The nanobody in this walk-through covered a patch of the Leptospira nucleoid-associated protein LEPBI_I3462 where a small glycine-rich turn lay beside helices. The surface mixed exposed backbone, hydrophobic side chains and acidic groups.

Target sequence: MGIFDQMKQMREAFSQLGNIKEKQEELQKRLAQIRVTASAGAGMVEVTATADGTLTNLNINPIMFNADDKKMLEDLILSATNEVQRKAKETMAHEMKNVLGFNPSDFEGVFNQFQKDGGFPPV

Starting nanobody (VHH): EVQLVESGGGLVQPGGSLRLSCAASGFTFSDYYMSWVRQAPGKGLEWIGRIRKSGSAIYNPSLKSLVTISRDNSKNTLYLQMNSLRAEDTATYYCARMGPPGGGGSDDDKDYWGQGTTVTVSS

Predicted structure:
Amino acid sequence: MGIFDQMKQMREAFSQLGNIKEKQEELQKRLAQIRVTASAGAGMVEVTATADGTLTNLNINPIMFNADDKKMLEDLILSATNEVQRKAKETMAHEMKNVLGFNPSDFEGVFNQFQKDGGFPPV
Amino acid sequence: EVQLVESGGGLVQPGGSLRLSCAASGFTFSDYYMSWVRQAPGKGLEWIGRIRKSGSAIYNPSLKSLVTISRDNSKNTLYLQMNSLRAEDTATYYCARMGPPGGGGSDDDKDYWGQGTTVTVSS
Repeated sequence: MGIFDQMKQMREAFSQLGNIKEKQEELQKRLAQIRVTASAGAGMVEVTATADGTLTNLNINPIMFNADDKKMLEDLILSATNEVQRKAKETMAHEMKNVLGFNPSDFEGVFNQFQKDGGFPPV
Repeated sequence: EVQLVESGGGLVQPGGSLRLSCAASGFTFSDYYMSWVRQAPGKGLEWIGRIRKSGSAIYNPSLKSLVTISRDNSKNTLYLQMNSLRAEDTATYYCARMGPPGGGGSDDDKDYWGQGTTVTVSS
């Protein structure tokens, strides 16, 4: 492998780095726009979040507005909130794969390995 | 293992009545609020009502005159009595837990839902 081939590989790697940064910015905008929803108590409580994890809506069926139901309502809110956060993380991972073309952990691993020792470790 | 098993569905004439049962196992039934939910073919989930640990029930206002929810904590069983059935009441009927003591469950958790029993209202 000649020096010109090594230079070509280097230019291709830098081009991919620039492309990835643009796609990360695009991804951040998309994640802030995508909504996920979770519910608990057979629909009595519903929570909505963006894919980047911001809670944007809490809906409680008014039938739950009863002092005797306070603890149950608190538990349902916690349950729906925890599940919507889990869904947001799953949606973020899915969008990363679709926008970036590969898993972020695979990308980070490749960059870390390339930066550290200029090659891939043995398998 | 948590299980909720609905039974009592079937074919019924318009104007008829049915009583559905939900047998609960694998958890402390008396600690949970319980709910009935239905899904008509090609439609979303519709909440029917919820019942407290004590047996006090509240209903979807559009169904209030047609349904009665009861529970027998000594038999770990939830009941749905339906009267004056109409063709639009054709659906799969599910029992559901309304979250565990201390939170942690959501409507996406299969352990919080029964498998369903189908009611068909037809002449």

All structures and binding effects here were computed rather than measured, and could be mistaken. Residues are numbered sequentially along each chain, not by an antibody scheme, and belong to the binder unless marked as the target's.

## Step 1: positions 35 and 106

Per the model, p.Ser35Ile + p.Ser106Asn probably impaired recognition of the target. Ser35 in CDR1 had grazed target Ala42, and Ser106 in CDR3 had rested against target Glu83. Both replacements were larger, but the variant could not be placed reliably, so neither could be blamed. The starting design remained the current lead.

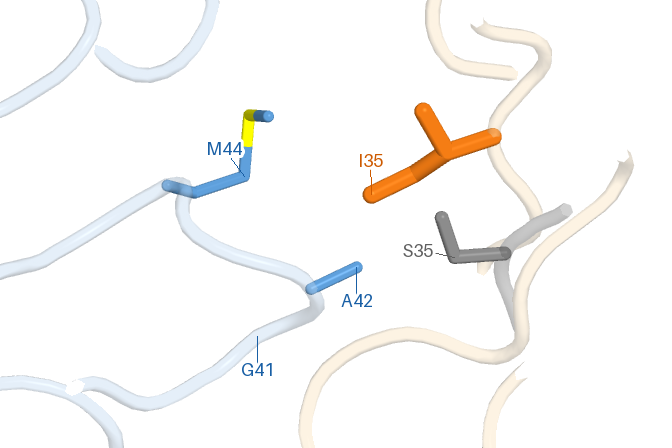
The p.Ser35Ile mutation near target Gly41, Ala42 and Met44, with the old side chain gray, the new one orange and target residues blue. Each close-up shows one of several predicted models, with close polar atoms joined by dashes; some don't hold up in repeat predictions, and the text doesn't count them.

## Step 2: positions 52 and 108

Versus the current lead, p.Arg52Glu + p.Asp108Ile was predicted to bind far more weakly, and was dropped. Arg52 in CDR2 had hydrogen-bonded to target Asn66 and formed a salt bridge with target Asp69. Asp108 in CDR3 had paired with target Lys87, though near the like charge of target Glu83. No dependable pose emerged, but losing both salt bridges plausibly outweighed any relief from that repulsion.

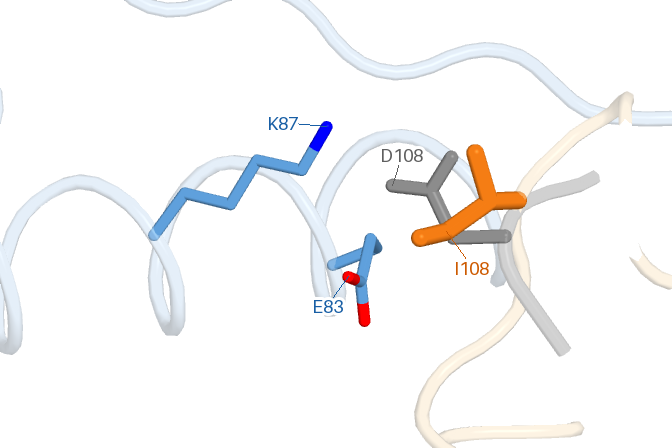
The p.Asp108Ile mutation beside target Glu83 and Lys87.

## Step 3: positions 33 and 50

With p.Tyr33Ile + p.Arg50Tyr, predicted binding went up. In CDR1, Ile33 gave up the tyrosine's hydrogen bond to target Asp69 but still lay against target Met72. In CDR2, Arg50 had formed a salt bridge with target Asp69, whereas Tyr50 hydrogen-bonded to target Asn66 and Asp69 and nestled against target Ile63, Met64, Asp69 and Met72. An aromatic ring tipped with a hydroxyl seemed to suit this partly greasy, partly polar patch, although neither mutation was tested alone. Both entered the current lead.

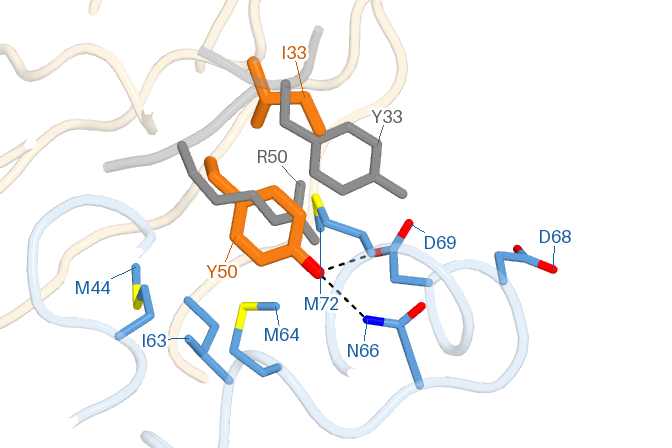
The p.Tyr33Ile + p.Arg50Tyr pair among target Ile63, Met64, Asn66, Asp69 and Met72.

## Step 4: positions 35 and 109

The p.Ser35Arg + p.Asp109Glu form was predicted to perform far worse than the current lead, and was set aside. Ser35 had only brushed target Ala42, and Asp109 in CDR3 had skimmed target Ser39 through Gly43. These light contacts did not explain the loss, and the variant's placement was uncertain. A long, charged arginine may have lacked room.

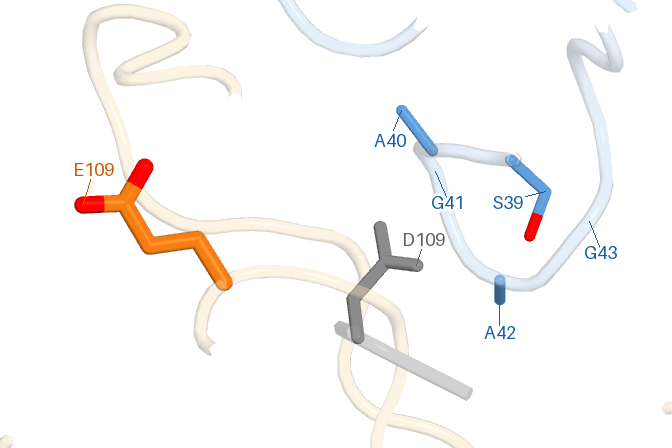
The p.Asp109Glu mutation, laid onto the earlier pose, near target Ser39 through Gly43.

## Step 5: positions 50 and 101

When p.Tyr50Glu + p.Pro101Arg was modeled, the complex was greatly destabilized, so the current lead stood. Tyr50 had spanned the patch around target Asp69, and Pro101 in CDR3 had leaned on target Asp75 and Leu76. There was no trustworthy new pose, but glutamate would be expected to forfeit the ring's packing and bring negative charge toward target Asp69.

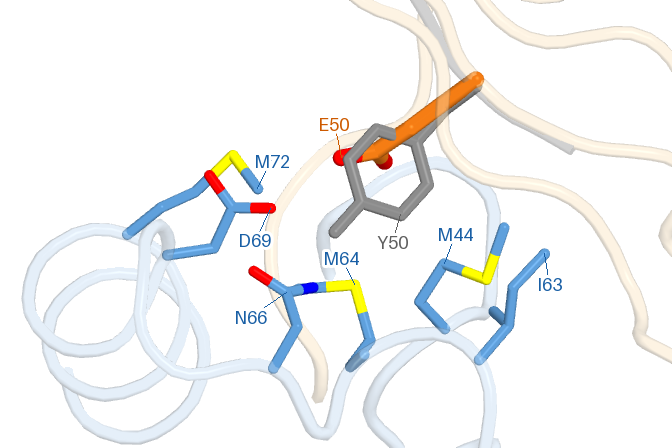
The p.Tyr50Glu mutation, overlaid on the earlier pose, with target Ile63, Met64, Asn66, Asp69 and Met72.

## Step 6: positions 58 and 102

According to the model, p.Ile58Val + p.Gly102Leu probably enhanced recognition, and the variant became the current lead. Ile58 in CDR2 had packed against target Ile63 and Asn66, which the shorter valine scarcely reached. In CDR3, Gly102 had lacked a lasting contact, while Leu102 met target Asp75 and Leu78.

Elsewhere, Tyr50 gained contact with target Met44, Asn60 reached target Ile63, and Asp111 formed a hydrogen bond to the backbone of target Ala42. The benefit may therefore have come from the interface resettling as a whole.

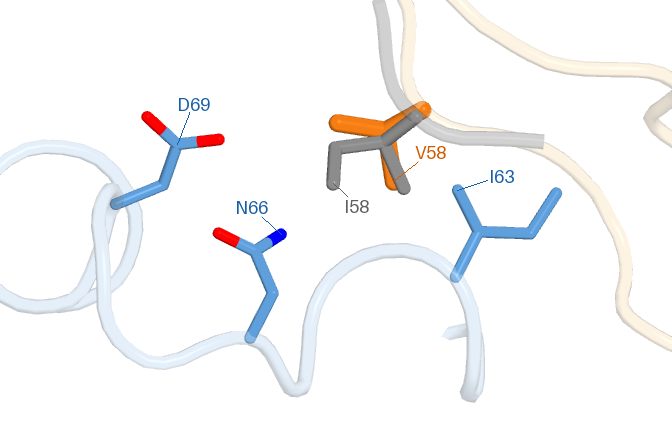
The p.Ile58Val mutation beside target Ile63, Asn66 and Asp69.

## Step 7: positions 58 and 111

Compared with the current lead, p.Val58Gln + p.Asp111Ile was predicted to be a much weaker binder, and was discarded. Val58 had made only glancing contacts, but Asp111 in CDR3 had sat against target Ala42 and bonded to its backbone. An isoleucine side chain cannot form that hydrogen bond, a possible cause that could not be checked without a reliable pose.

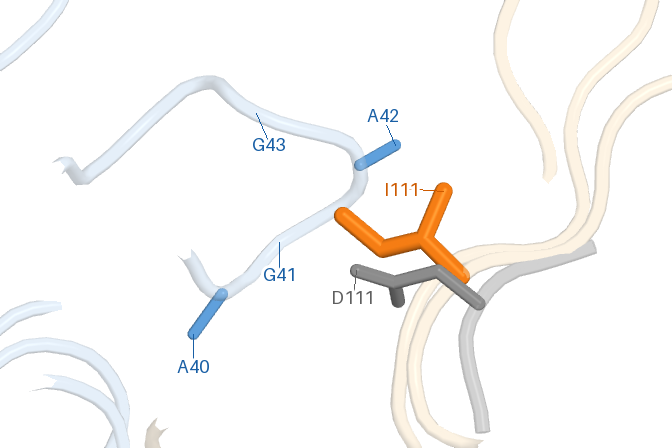
The p.Asp111Ile mutation, laid onto the earlier pose, near target Ala40 through Gly43.

## Step 8: positions 52 and 103

Making p.Arg52Trp + p.Gly103Leu sent predicted binding sharply down, and neither mutation was kept. Arg52 had engaged target Asn66 and Asp69, while Gly103 in CDR3 had no regular partner. The model settled on no clear arrangement. Tryptophan removed the charge needed for the salt bridge, and leucine may have restricted a loop shape that glycine allowed.

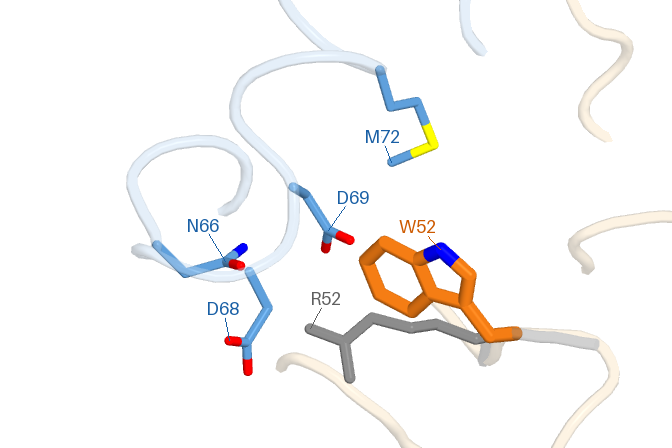
The p.Arg52Trp mutation, overlaid on the earlier pose, with target Asn66, Asp68, Asp69 and Met72.

## Step 9: positions 101 and 111

Against the target, p.Pro101Ala + p.Asp111Met performed far worse in the model than the current lead, which was retained. Pro101 had rested on target Asp75 and Leu76, its backbone hydrogen-bonded to target Ser79, and Asp111 had held target Ala42. Neither replacement kept a consistent contact. Framework Trp47 also lost its hydrogen bond to the target Ala42 backbone, Tyr50 left target Met44, and Asn60 left target Ile63, suggesting a loosening well beyond CDR3.

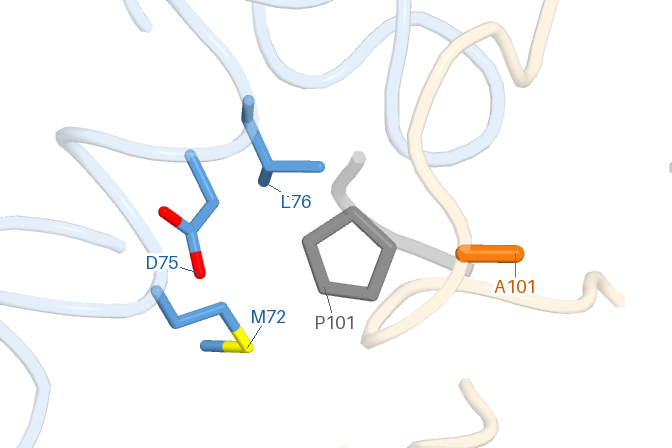
The p.Pro101Ala mutation beside target Met72, Asp75 and Leu76.

## Step 10: positions 35 and 111

Modeling p.Ser35Leu + p.Asp111Met gave a much less stable complex, and the pair was dropped. Ser35 had only skirted target Met44, whereas Asp111 had bonded to the target Ala42 backbone. The variant found no convincing pose. Losing that bond was a plausible cause, though a poor fit for leucine could not be excluded.

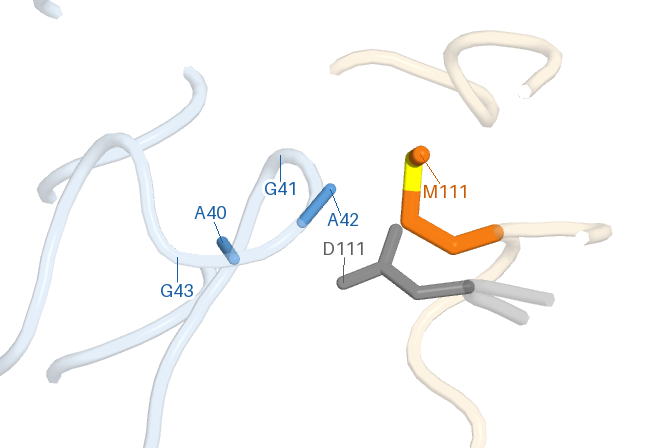
The p.Asp111Met mutation near target Ala40 through Gly43.

## Step 11: positions 33 and 35

Per the model, p.Ile33Thr + p.Ser35Arg probably impaired recognition severely, leaving the current lead unchanged. Ile33 had lain against target Met72, with Ser35 at the edge of target Met44. New contacts could not be assigned, but a polar threonine and a charged arginine seemed poor partners for two methionines.

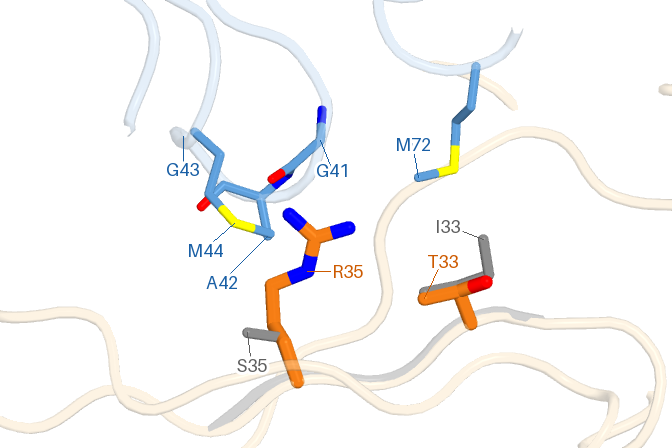
The p.Ile33Thr + p.Ser35Arg pair, laid onto the earlier pose, near target Ala42, Met44 and Met72.

## Step 12: positions 35 and 102

Versus the current lead, p.Ser35Ile + p.Leu102Gly was predicted to be the stronger binder, and took its place. Ile35 packed against target Met44, which serine had hardly reached, a natural pairing of hydrophobic side chains. The restored Gly102 traded leucine's contacts with target Asp75 and Leu78 for a backbone hydrogen bond to target Ser79. Met98 shifted from target Met44 to target Leu76, and Pro101 gained target Met72.

Ile35 had also appeared in step 1, so that setback may have reflected Asn106 or the different surrounding sequence.

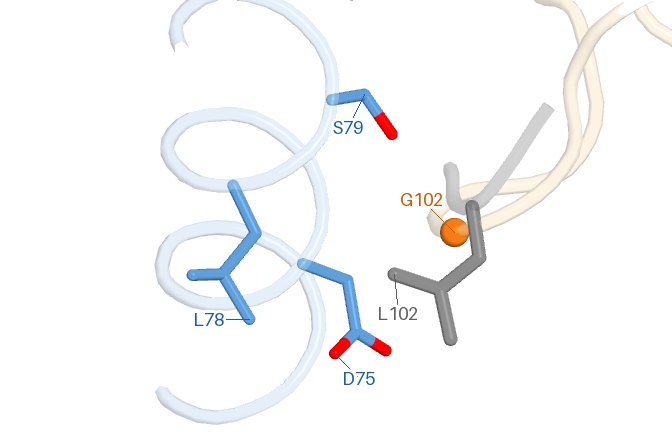
The p.Leu102Gly mutation beside target Asp75, Leu78 and Ser79.

## Step 13: positions 98 and 111

With p.Met98Val + p.Asp111Leu, computed binding fell steeply, and the pair was rejected. Met98 in CDR3 had touched both target Gly41 and target Leu76, a span that valine was perhaps too short to cover. Leucine could not reproduce the hydrogen bond from Asp111 to target Ala42. No credible pose was available to separate these explanations.

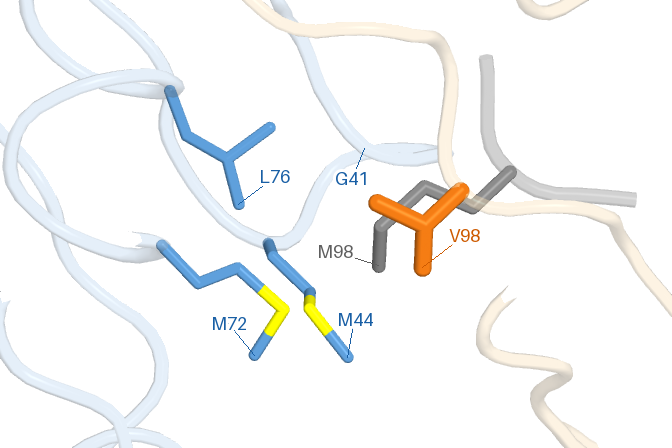
The p.Met98Val mutation among target Gly41, Met44, Met72 and Leu76.

## Step 14: positions 101 and 111

The p.Pro101Tyr + p.Asp111Phe form was predicted to fare far worse than the current lead, and was not adopted. Tyr101 kept proline's contacts with target Met72 and Leu76 and added target Asp75, while Met98 regained target Met44. Phe111 still touched target Ala42, but without the hydrogen bond. Extra packing apparently could not make up for losing that bond, proline's rigidity, or both.

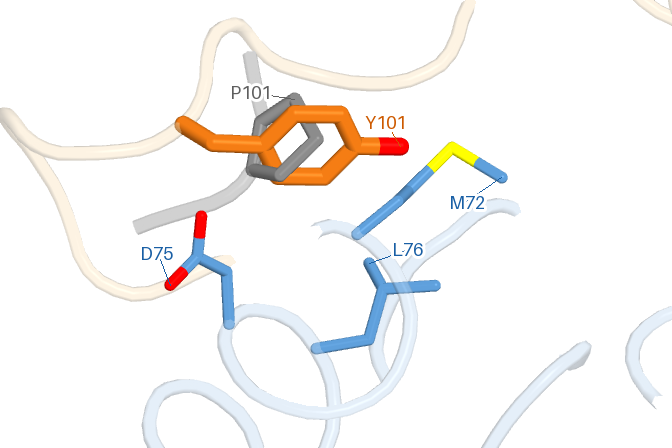
The p.Pro101Tyr mutation beside target Met72, Asp75 and Leu76.

## Step 15: positions 52 and 101

When p.Arg52Leu + p.Pro101Glu was modeled, the complex was strongly destabilized, and the current lead stayed. The variant's position was unresolved. Leucine could not replace arginine's polar bonds to target Asn66 and Asp69, and glutamate probably put a charge where proline had met the hydrophobic target residues Met72 and Leu76.

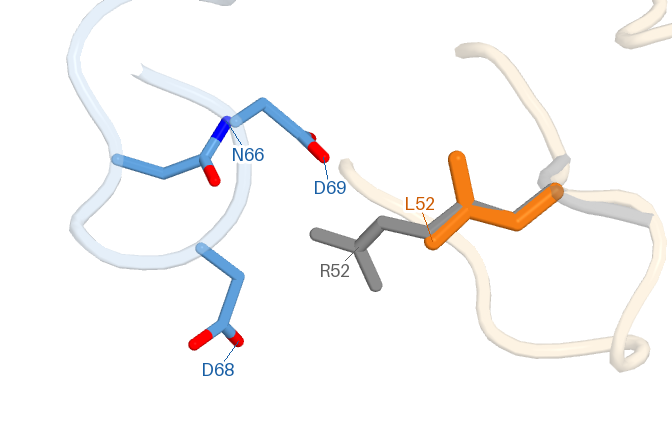
The p.Arg52Leu mutation, overlaid on the earlier pose, with target Asn66, Asp68 and Asp69.

## Step 16: positions 52 and 111

In the model, p.Arg52Tyr + p.Asp111Leu probably weakened recognition greatly, and it was not carried forward. Arg52 had bonded to target Asn66 and Asp69, and Asp111 to the target Ala42 backbone. No reliable pose resulted, perhaps because two separate polar anchors were removed at once.

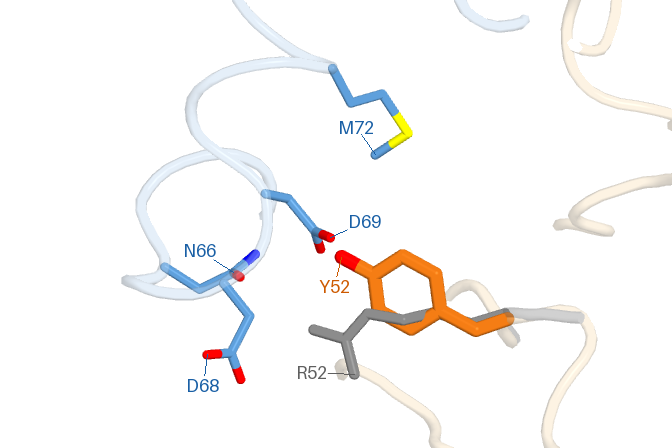
The p.Arg52Tyr mutation, laid onto the earlier pose, with target Asn66, Asp68, Asp69 and Met72.

## What the predictions favored

The best design came from step 12 and carried p.Tyr33Ile + p.Ser35Ile + p.Arg50Tyr + p.Ile58Val. It was predicted to bind far better than the start, with moderate confidence in its interface.

Final sequence: EVQLVESGGGLVQPGGSLRLSCAASGFTFSDYIMIWVRQAPGKGLEWIGYIRKSGSAVYNPSLKSLVTISRDNSKNTLYLQMNSLRAEDTATYYCARMGPPGGGGSDDDKDYWGQGTTVTVSS

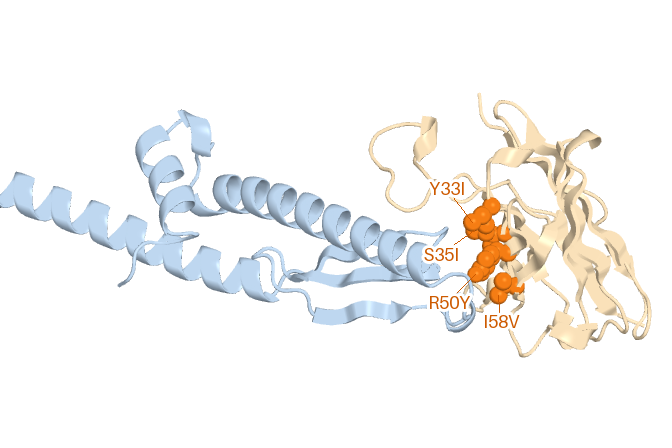
The whole final complex, with the target pale blue, the binder pale orange and side chains that differ from the start as orange spheres.

The predictions favored hydrophobic side chains over the target's greasy surface: Ile33 on target Met72, Ile35 on target Met44, and Met98 and Pro101 on target Leu76. Tyr50 combined broad packing with hydrogen bonds, and a small valine sufficed at position 58.

Around this core, they favored matched polar partners: positive Arg52 for target Asn66 and Asp69, the Gly102 backbone for target Ser79, and Asp111 and Trp47 for the backbone of target Ala42, with framework Trp113 packed alongside.

Because mutations came in pairs, each position's role remained an inference. Still, every variant that replaced Arg52, Pro101 or Asp111 fared far worse. The predictions argued for keeping those three, for avoiding arginine at 35 and glutamate at 50, and against trading the hydrogen bond at 111 for hydrophobic bulk.